# Nanobody replacements against a sigma-70 region 2 domain

The target was an RNA polymerase sigma-70 region 2 domain-containing protein from Microbacteriaceae, possibly one domain of it. All structures and binding effects below were computed, not measured.

Target sequence: MNLLVAGDQAAFGEIYDQLNLATFAICRHHLGTPDAVDEAMRGLWLYIWQNAAMLAGLDGSPWSIIIATAEHHAQFHARTESLAREHSVA

Starting nanobody: EVQLQASGGGLVQAGGSLRLSCAASGSDGGFYLAAWYRQSPGKERELVAKSLFGHTSYADSVKGRFTISNDAAKNTVDLQMNSLKPEDTAVYYCNANFLSPSSPYGGGDGVWGQGTQVTVSS

Structure prediction before any mutation:
């Protein structure tokens, strides 16, 4: 997965341009507010940036890896959103 | 918080097999990017194998002999080591990312387990 090279801003920008809308759709499917979607998107893409070197070299397509990661992030943040709502109910 | 427990190390003769297991506790989700590293005395820690959601990669020195796998039911990441050589002697460490309330982005260096000693006698 040569599109994910640590510190390569151009390569990161290309993968983001290819996948930002798909990952946004995943986050929006799971999350109830625009703020939660924005937070999940920020966390997802920060994770991808920080771990680009380790994600590189995994077998399979970068597309499938990032989509699976986005689904996992969105599901986690959906559980966190639900738990926060429960704790704020008086 | 997430804690990792590595196990399965020991003494084995060359050509033998061992299965290392890295168990996670305190996680709300399954393993993210998981890896096994090893370190021999006086050498730097080296990456042996990594996995993410069924995707894998191996160091050339272990390819074809070692297999990394996730067991979602047991919440473990295992390293099956076959055809062991004296050169595989090292302390083996697991490392993995998790999402949790204290680490909601899964970033940083991840969580490290304690090392488990593997010794391969000639």
């Amino acid at each position: 997965m040569n599109l994910l090279v640590a510190g390569d801003q151009a390569a990161f920008g290309e993968i983001y341009d290819q996948l930002n809308l798909a990952t946004f759709a995943i986050c929006r499917h799971h999350l109830g507010t625009p703020d939660a979607v924005d937070e999940a998107m920020r966390g997802l893409w920060l994770y991808i940036w920080q771990n680009a070197a380790m994600l590189a070299g995994l077998d399979g397509s970068p597309w499938s890896i990032i989509i699976a990661t986005a689904e996992h992030h969105a599901q986690f943040h959906a559980r966190t959103e639900s738990l926060a709502r429960e704790h704020s109910v008086a | 918080e997430v804690q990792l427990q590595a196990s399965g190390g020991g003494l084995v003769q060359a050509g033998g097999s061992l299965r290392l297991s890295c168990a996670a506790s305190g996680s709300d989700g399954g393993f993210y990017l998981a890896a096994w590293y090893r370190q021999s005395p006086g050498k730097e820690r080296e990456l042996v194998a990594k996995s993410l959601f069924g995707h894998t990669s191996y160091a050339d020195s272990v390819k074809g002999r070692f297999t990394i796998s996730n067991d979602a039911a047991k919440n473990t990441v295992d390293l099956q080591m076959n055809s062991l050589k004296p050169e595989d002697t090292a302390v083996y460490y697991c490392n993995a990312n998790f999402l949790s309330p204290s680490s909601p982005y899964g970033g940083g260096d991840g969580v490290w387990g304690q090392g488990t000693q593997v010794t391969v006698s000639s």

Numbering is sequential along each chain and follows no antibody scheme. Each design was made from, and compared with, the best so far, called the template.

The starting nanobody lay across a mostly helical surface. Its CDR2 residues K50, L52, H55, T56 and S57 gathered around the target's L58–D59 loop, while L33 and framework L47 met target M54. Binder Y32, F53 and L99 covered the target helix from A68 to F76, and N97 hydrogen-bonded to target Y47.

## 1. T56I+N97G+L99T

This design scored far below the template and could not be placed confidently. Binder T56 had hydrogen-bonded to target D59, N97 to target Y47, and L99 had rested against target H72, H73 and F76. The smaller CDR3 side chains may have left gaps, but no single replacement could be blamed.

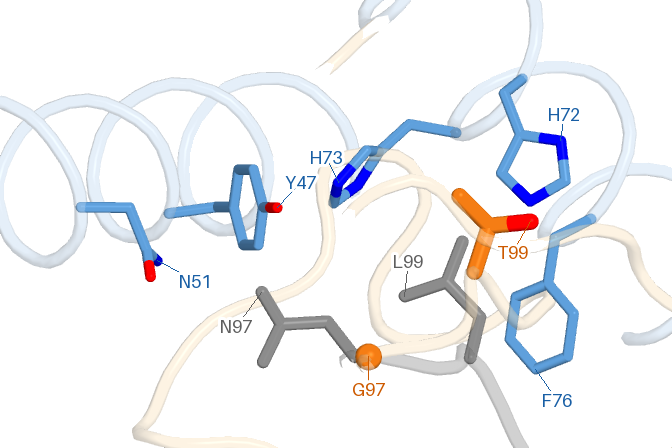
L99T and N97G laid onto the earlier pose near target Y47, H72, H73 and F76, with old side chains gray, new ones orange and target residues blue. Each close-up shows one of several predicted models, with close polar atoms joined by dashes; the discussion ignores those that don't recur across predictions.

## 2. H55V

H55V was predicted to be strongly deleterious, leaving no reliable pose. The CDR2 histidine had lain against target L58 and I65 and hydrogen-bonded to the D59 backbone. Valine probably lacked both the reach and the polar group for this site.

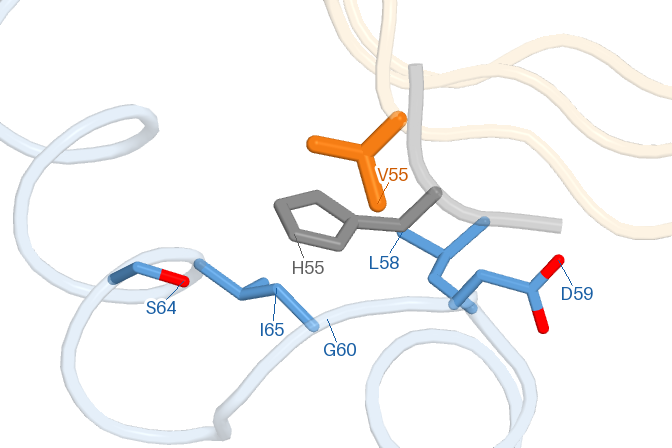
H55V with target L58, D59, S64 and I65.

## 3. S51N

S51N was predicted to be neutral and was not kept. The CDR2 serine had only grazed target L58, and asparagine found no stable partner. Binder L47 and K50 lost some contacts with target M54 and L58, at no evident cost.

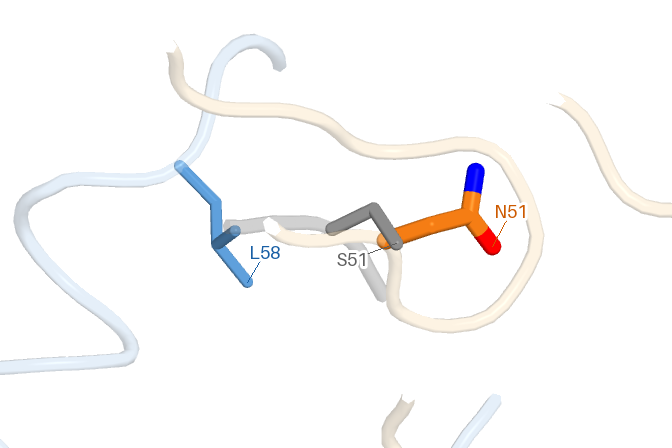
S51N with target L58.

## 4. K50I

K50I gave a poorer predicted binder. Lysine had hydrogen-bonded to the target backbone at M54 and A56 while lying along M54 and L58. Isoleucine kept only the M54 packing, and binder Y32 lost its bond to target H73. The site seemed to need lysine's long chain and terminal amine.

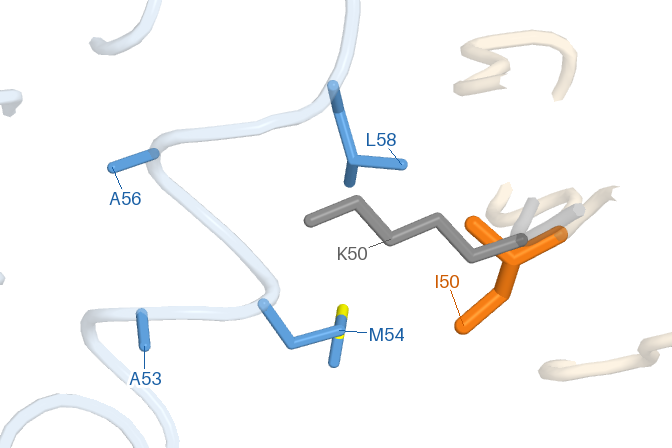
K50I with target M54, A56 and L58.

## 5. N97F

The calculation disfavored N97F. Asparagine had both packed against and hydrogen-bonded to target Y47, whereas phenylalanine merely brushed target N51. A small polar group apparently suited this CDR3 position better than a ring.

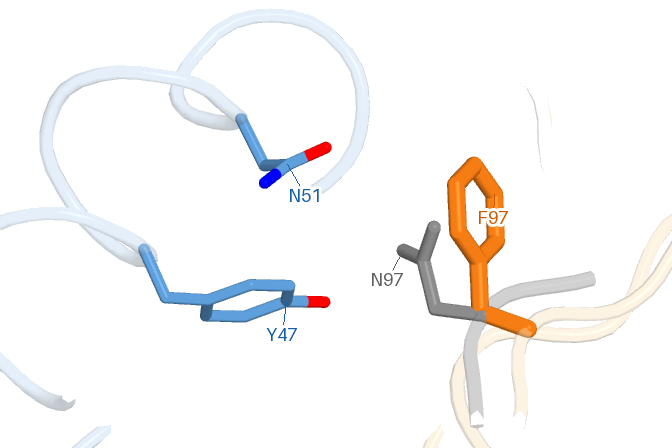
N97F with target Y47 and N51.

## 6. L33Y

L33Y scored far below the template, and its placement was uncertain. The CDR1 leucine had sat against target M54, a hydrophobic site that may have been too tight for tyrosine.

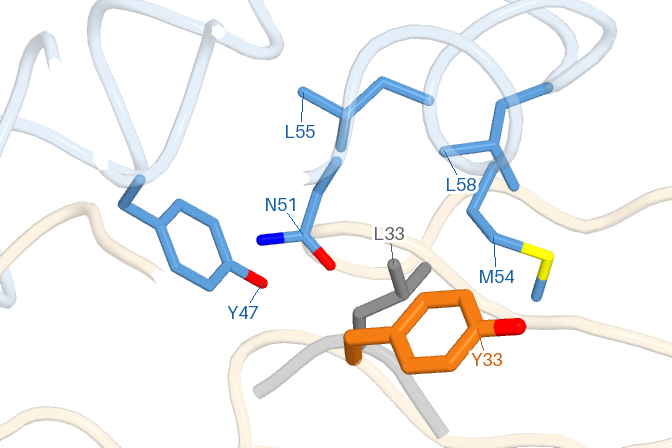
L33Y laid onto the earlier pose near target Y47, N51, M54 and L55.

## 7. S51K

S51K was predicted to be deleterious. Like serine, lysine hardly reached target L58. Binder H55 gained target S64, while binder L47 and S57 lost target M54 and L58, respectively. Any effect was probably indirect, and the contacts did not clearly explain it.

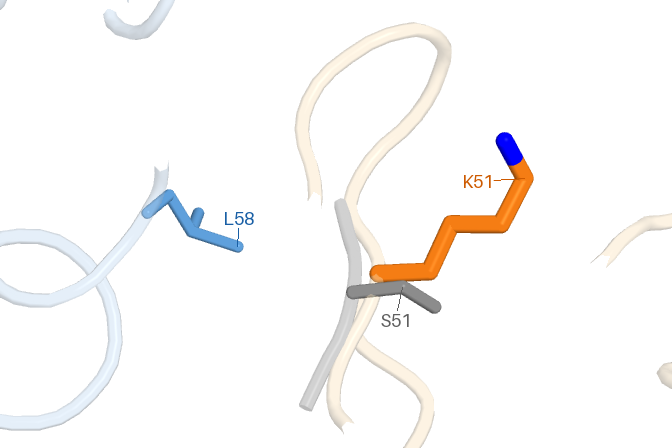
S51K with target L58.

## 8. S57G

S57G was favored by the calculation and became the template. The CDR2 serine had packed against target L58, while glycine only skimmed that residue and the target's own G57. With no substantial new contact, the gain may have come from extra room or backbone freedom.

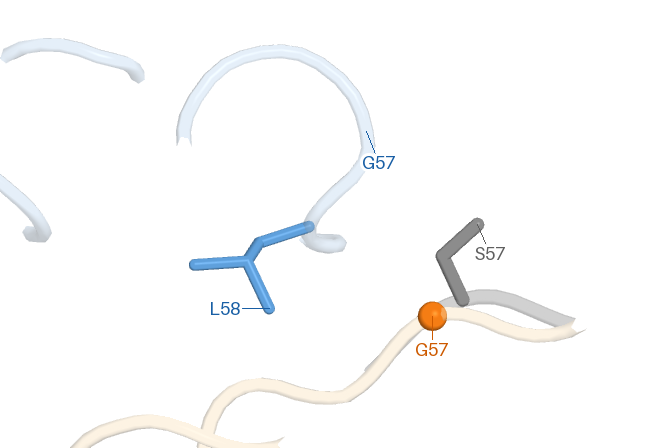
Binder S57G with target G57 and L58.

## 9. Y32F+F53Y+N97Y

This combination scored below the template. Without its hydroxyl, binder F32 lost the hydrogen bond to target H73, along with packing on T69 and H72. Binder Y53 preserved the contacts with target A68, T69 and H72, but Y97 gave up the bond to target Y47. The missing hydrogen bonds were plausible causes, though not separable here.

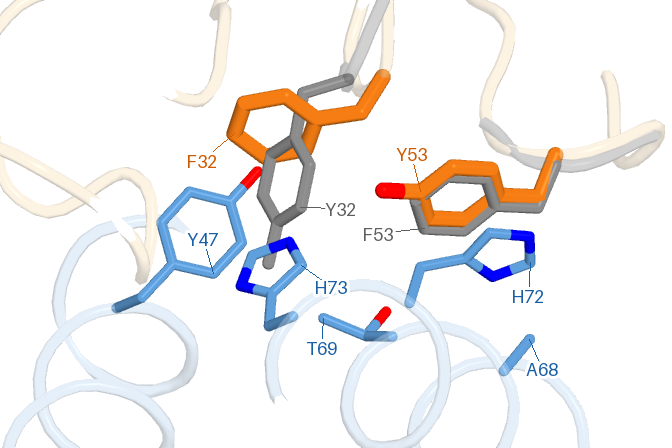
Y32F and F53Y with target Y47, A68, T69, H72 and H73.

## 10. K50D+F53V+H55V

The calculation strongly disfavored this design and found no dependable pose. Aspartate put a negative charge where lysine had bonded to the target M54 backbone, and the valines removed rings from target L58, I65, A68, T69 and H72. H55V had been highly unfavorable alone, so the others' share was unknown.

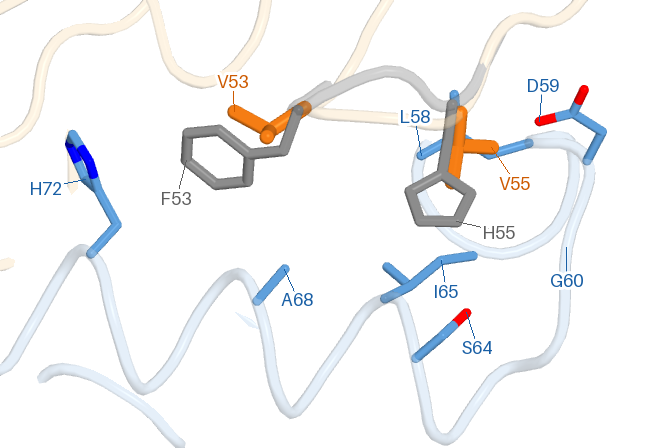
H55V and F53V laid onto the earlier pose near target L58, I65, A68 and H72.

## 11. F53T+H55W+L99N

These replacements made a poorer predicted binder. Binder W55 spread over target L58, G60, S64, I65 and A68 but lacked histidine's bond to D59. Binder T53 lost hold of the target helix, and N99 traded some packing for a hydrogen bond to target H72. Binder Y32 and N97 also lost their hydrogen bonds. Tryptophan's wider coverage apparently did not offset the combined losses.

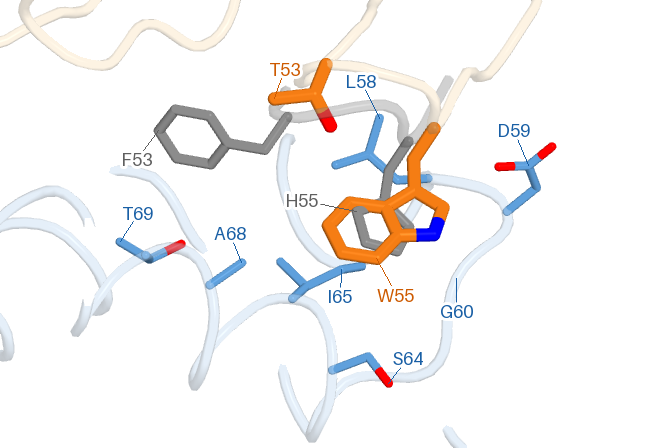
H55W and F53T with target L58, D59, I65, A68 and T69.

## 12. P101L

P101L scored level with the template and was set aside. The CDR3 proline had been at the fringe of target F76, and leucine reached target T80. This contact was perhaps too peripheral to matter.

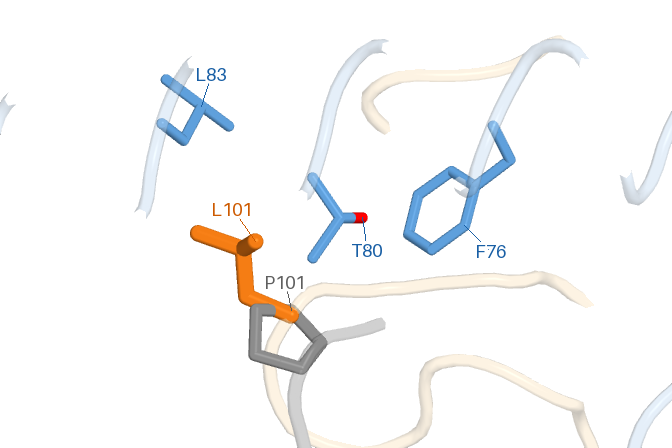
P101L with target F76, T80 and L83.

## 13. P104S

P104S was predicted to be neutral, so the template stayed. Faint CDR3 contacts with target H73, F76 and H77 gave way to equally faint ones with E39 and G43. Binder L33 gained a backbone hydrogen bond to target Y47 while Y105 lost its bond to target E39, possibly an even exchange.

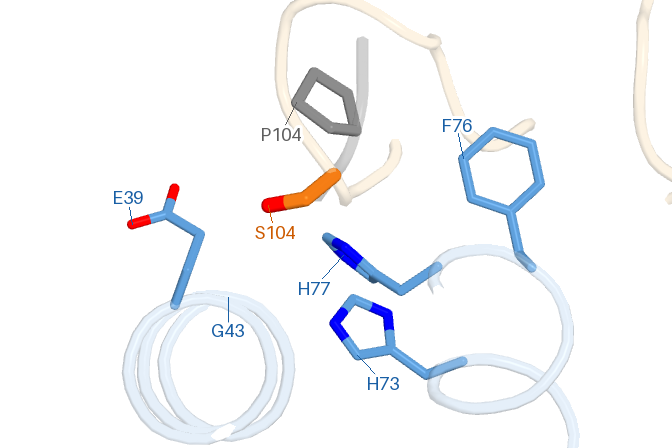
P104S with target E39, G43, H73, F76 and H77.

## 14. D28N+G30E+L99F

This design was a better predicted binder, and all three replacements entered the template. In CDR1, D28 had only grazed target R79, and N28 had no steady partner. Where glycine had made no lasting contact, binder E30 lay against target F76 and formed a salt bridge with R79. Binder F99 kept target H73 and F76 and exchanged H72 for H77. Charge pairing and aromatic packing could each have helped, but neither was tested alone.

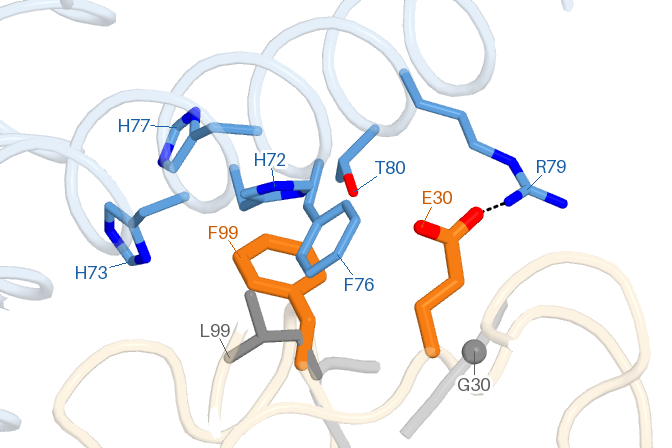
L99F and G30E with target H73, F76, H77 and R79.

## 15. G57M

G57M was predicted to be strongly deleterious. Methionine pressed against target G57 and L58, which glycine had scarcely met. Binder L33 gained contacts, but binder K50 lost target G57 and L47 lost target M54. Together with S57G, this suggested that bulk here displaced the surrounding interface.

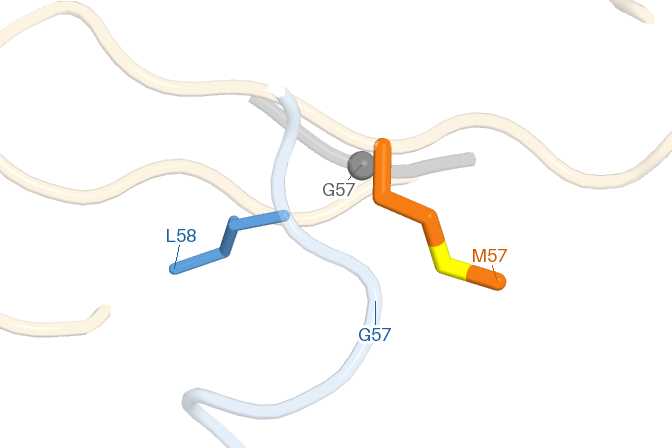
Binder G57M with target G57 and L58.

## 16. G106P

G106P scored above the template and was carried forward. The CDR3 glycine had been only lightly in touch with target Y47. Proline nestled against target Y47 and H73, although binder F99 lost H73. Its ring probably supplied useful nonpolar surface and may have stiffened the loop.

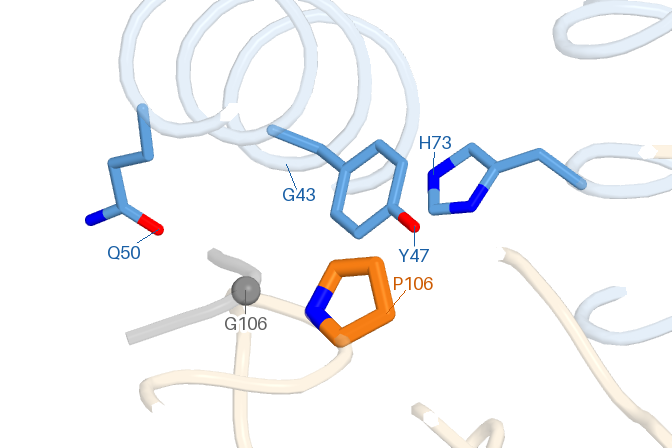
G106P with target G43, Y47, Q50 and H73.

## 17. E30L+S51D+Y105K

The calculation disfavored this combination. Binder L30 packed against target H72 and F76 but could not pair with R79, and D51 stayed marginal to target L58. Binder K105 lost tyrosine's packing on target G43 and L46. Either the missing salt bridge or the missing ring could have contributed.

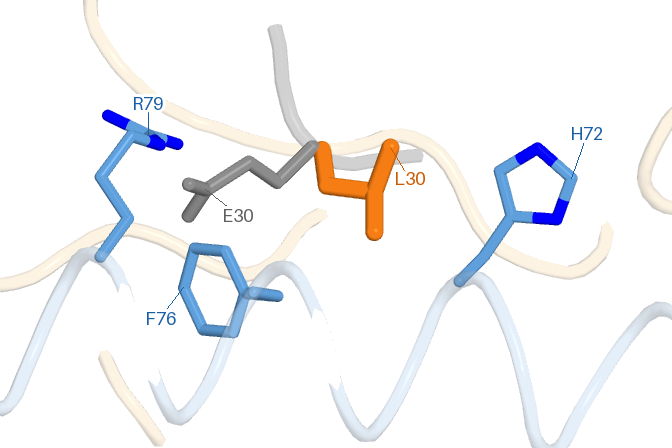
E30L with target H72, F76 and R79.

## 18. K50I

On this template, K50I gave a much poorer predicted binder. Isoleucine retained packing on target M54 and L58 but lost G57 and the hydrogen bond to the M54 backbone. Binder Y32 and F53 also left target F76, and new CDR3 contacts did not compensate. As in design 4, hydrophobic contact seemed no substitute for the amine.

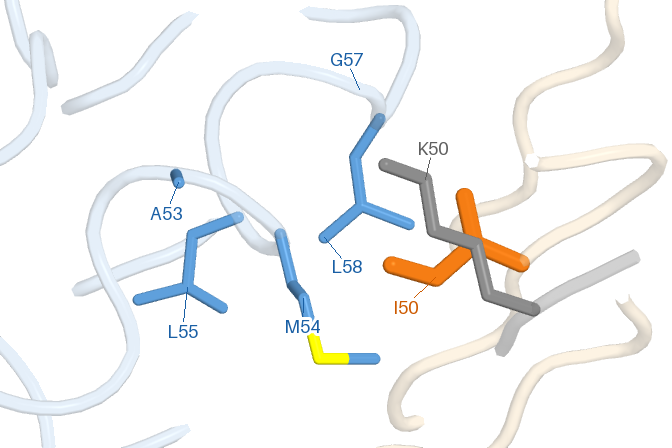
K50I with target M54, G57 and L58.

## 19. F31Y

F31Y scored far below the template. The CDR1 phenylalanine had just skimmed target F76, and tyrosine had no stable target contact. Binder Y32 and F53 lost target F76 and L33 lost its bond to target Y47, while F99 gained target H72 and H73. The hydroxyl may have shifted CDR1, but the contacts did not explain so large a drop.

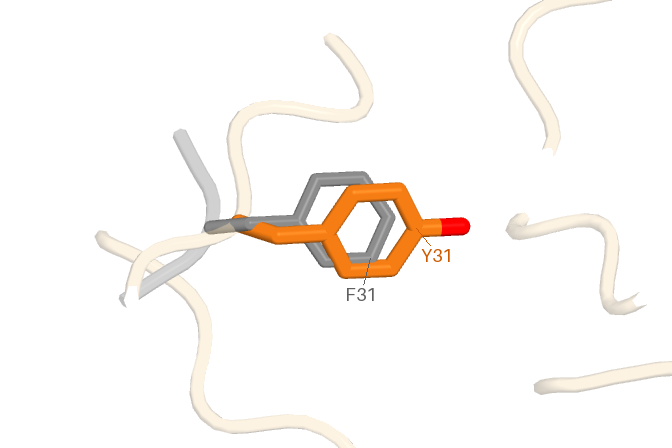
F31Y, with no target residue close enough to draw.

## The best design and what the target wants

The best was design 16, carrying D28N+G30E+S57G+L99F+G106P. It was a far better predicted binder than the start, with a confidently modeled interface.

Final sequence: EVQLQASGGGLVQAGGSLRLSCAASGSNGEFYLAAWYRQSPGKERELVAKSLFGHTGYADSVKGRFTISNDAAKNTVDLQMNSLKPEDTAVYYCNANFFSPSSPYPGGDGVWGQGTQVTVSS

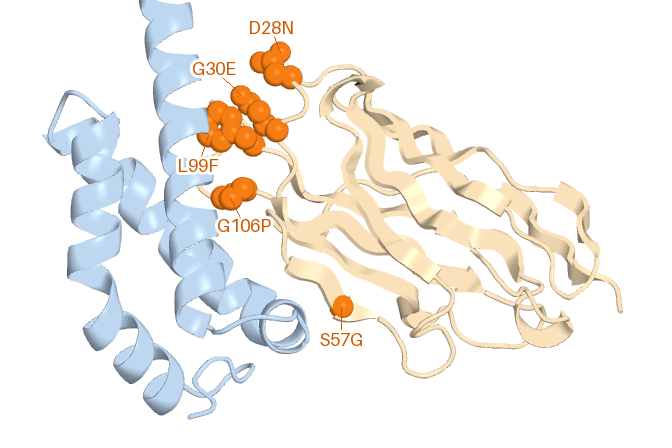
The final complex, with the target pale blue, the binder pale orange and side chains that differ from the start as orange spheres.

Around the target's M54–D59 segment, the predictions favored nonpolar packing combined with hydrogen bonds to the target backbone. The binder supplied these through lysine at 50, histidine at 55, threonine at 56 and leucines at 33, 47 and 52, with glycine at 57 apparently leaving room.

On the helices, the predictions favored tyrosine at binder 32 and asparagine at 97 as hydrogen-bond partners for target H73 and Y47, with proline at 106 against both rings. The best design also placed aromatic residues at binder 53, 99 and 105, and glutamate at 30 opposite target R79, although these were only tested in combinations.

The calculation disfavored isoleucine at binder 50, valine at 55, lysine at 51, methionine at 57, phenylalanine at 97, and tyrosine at 31 or 33. Added hydrophobic bulk was generally not predicted to help where it cost a hydrogen bond or appeared to crowd the target loop.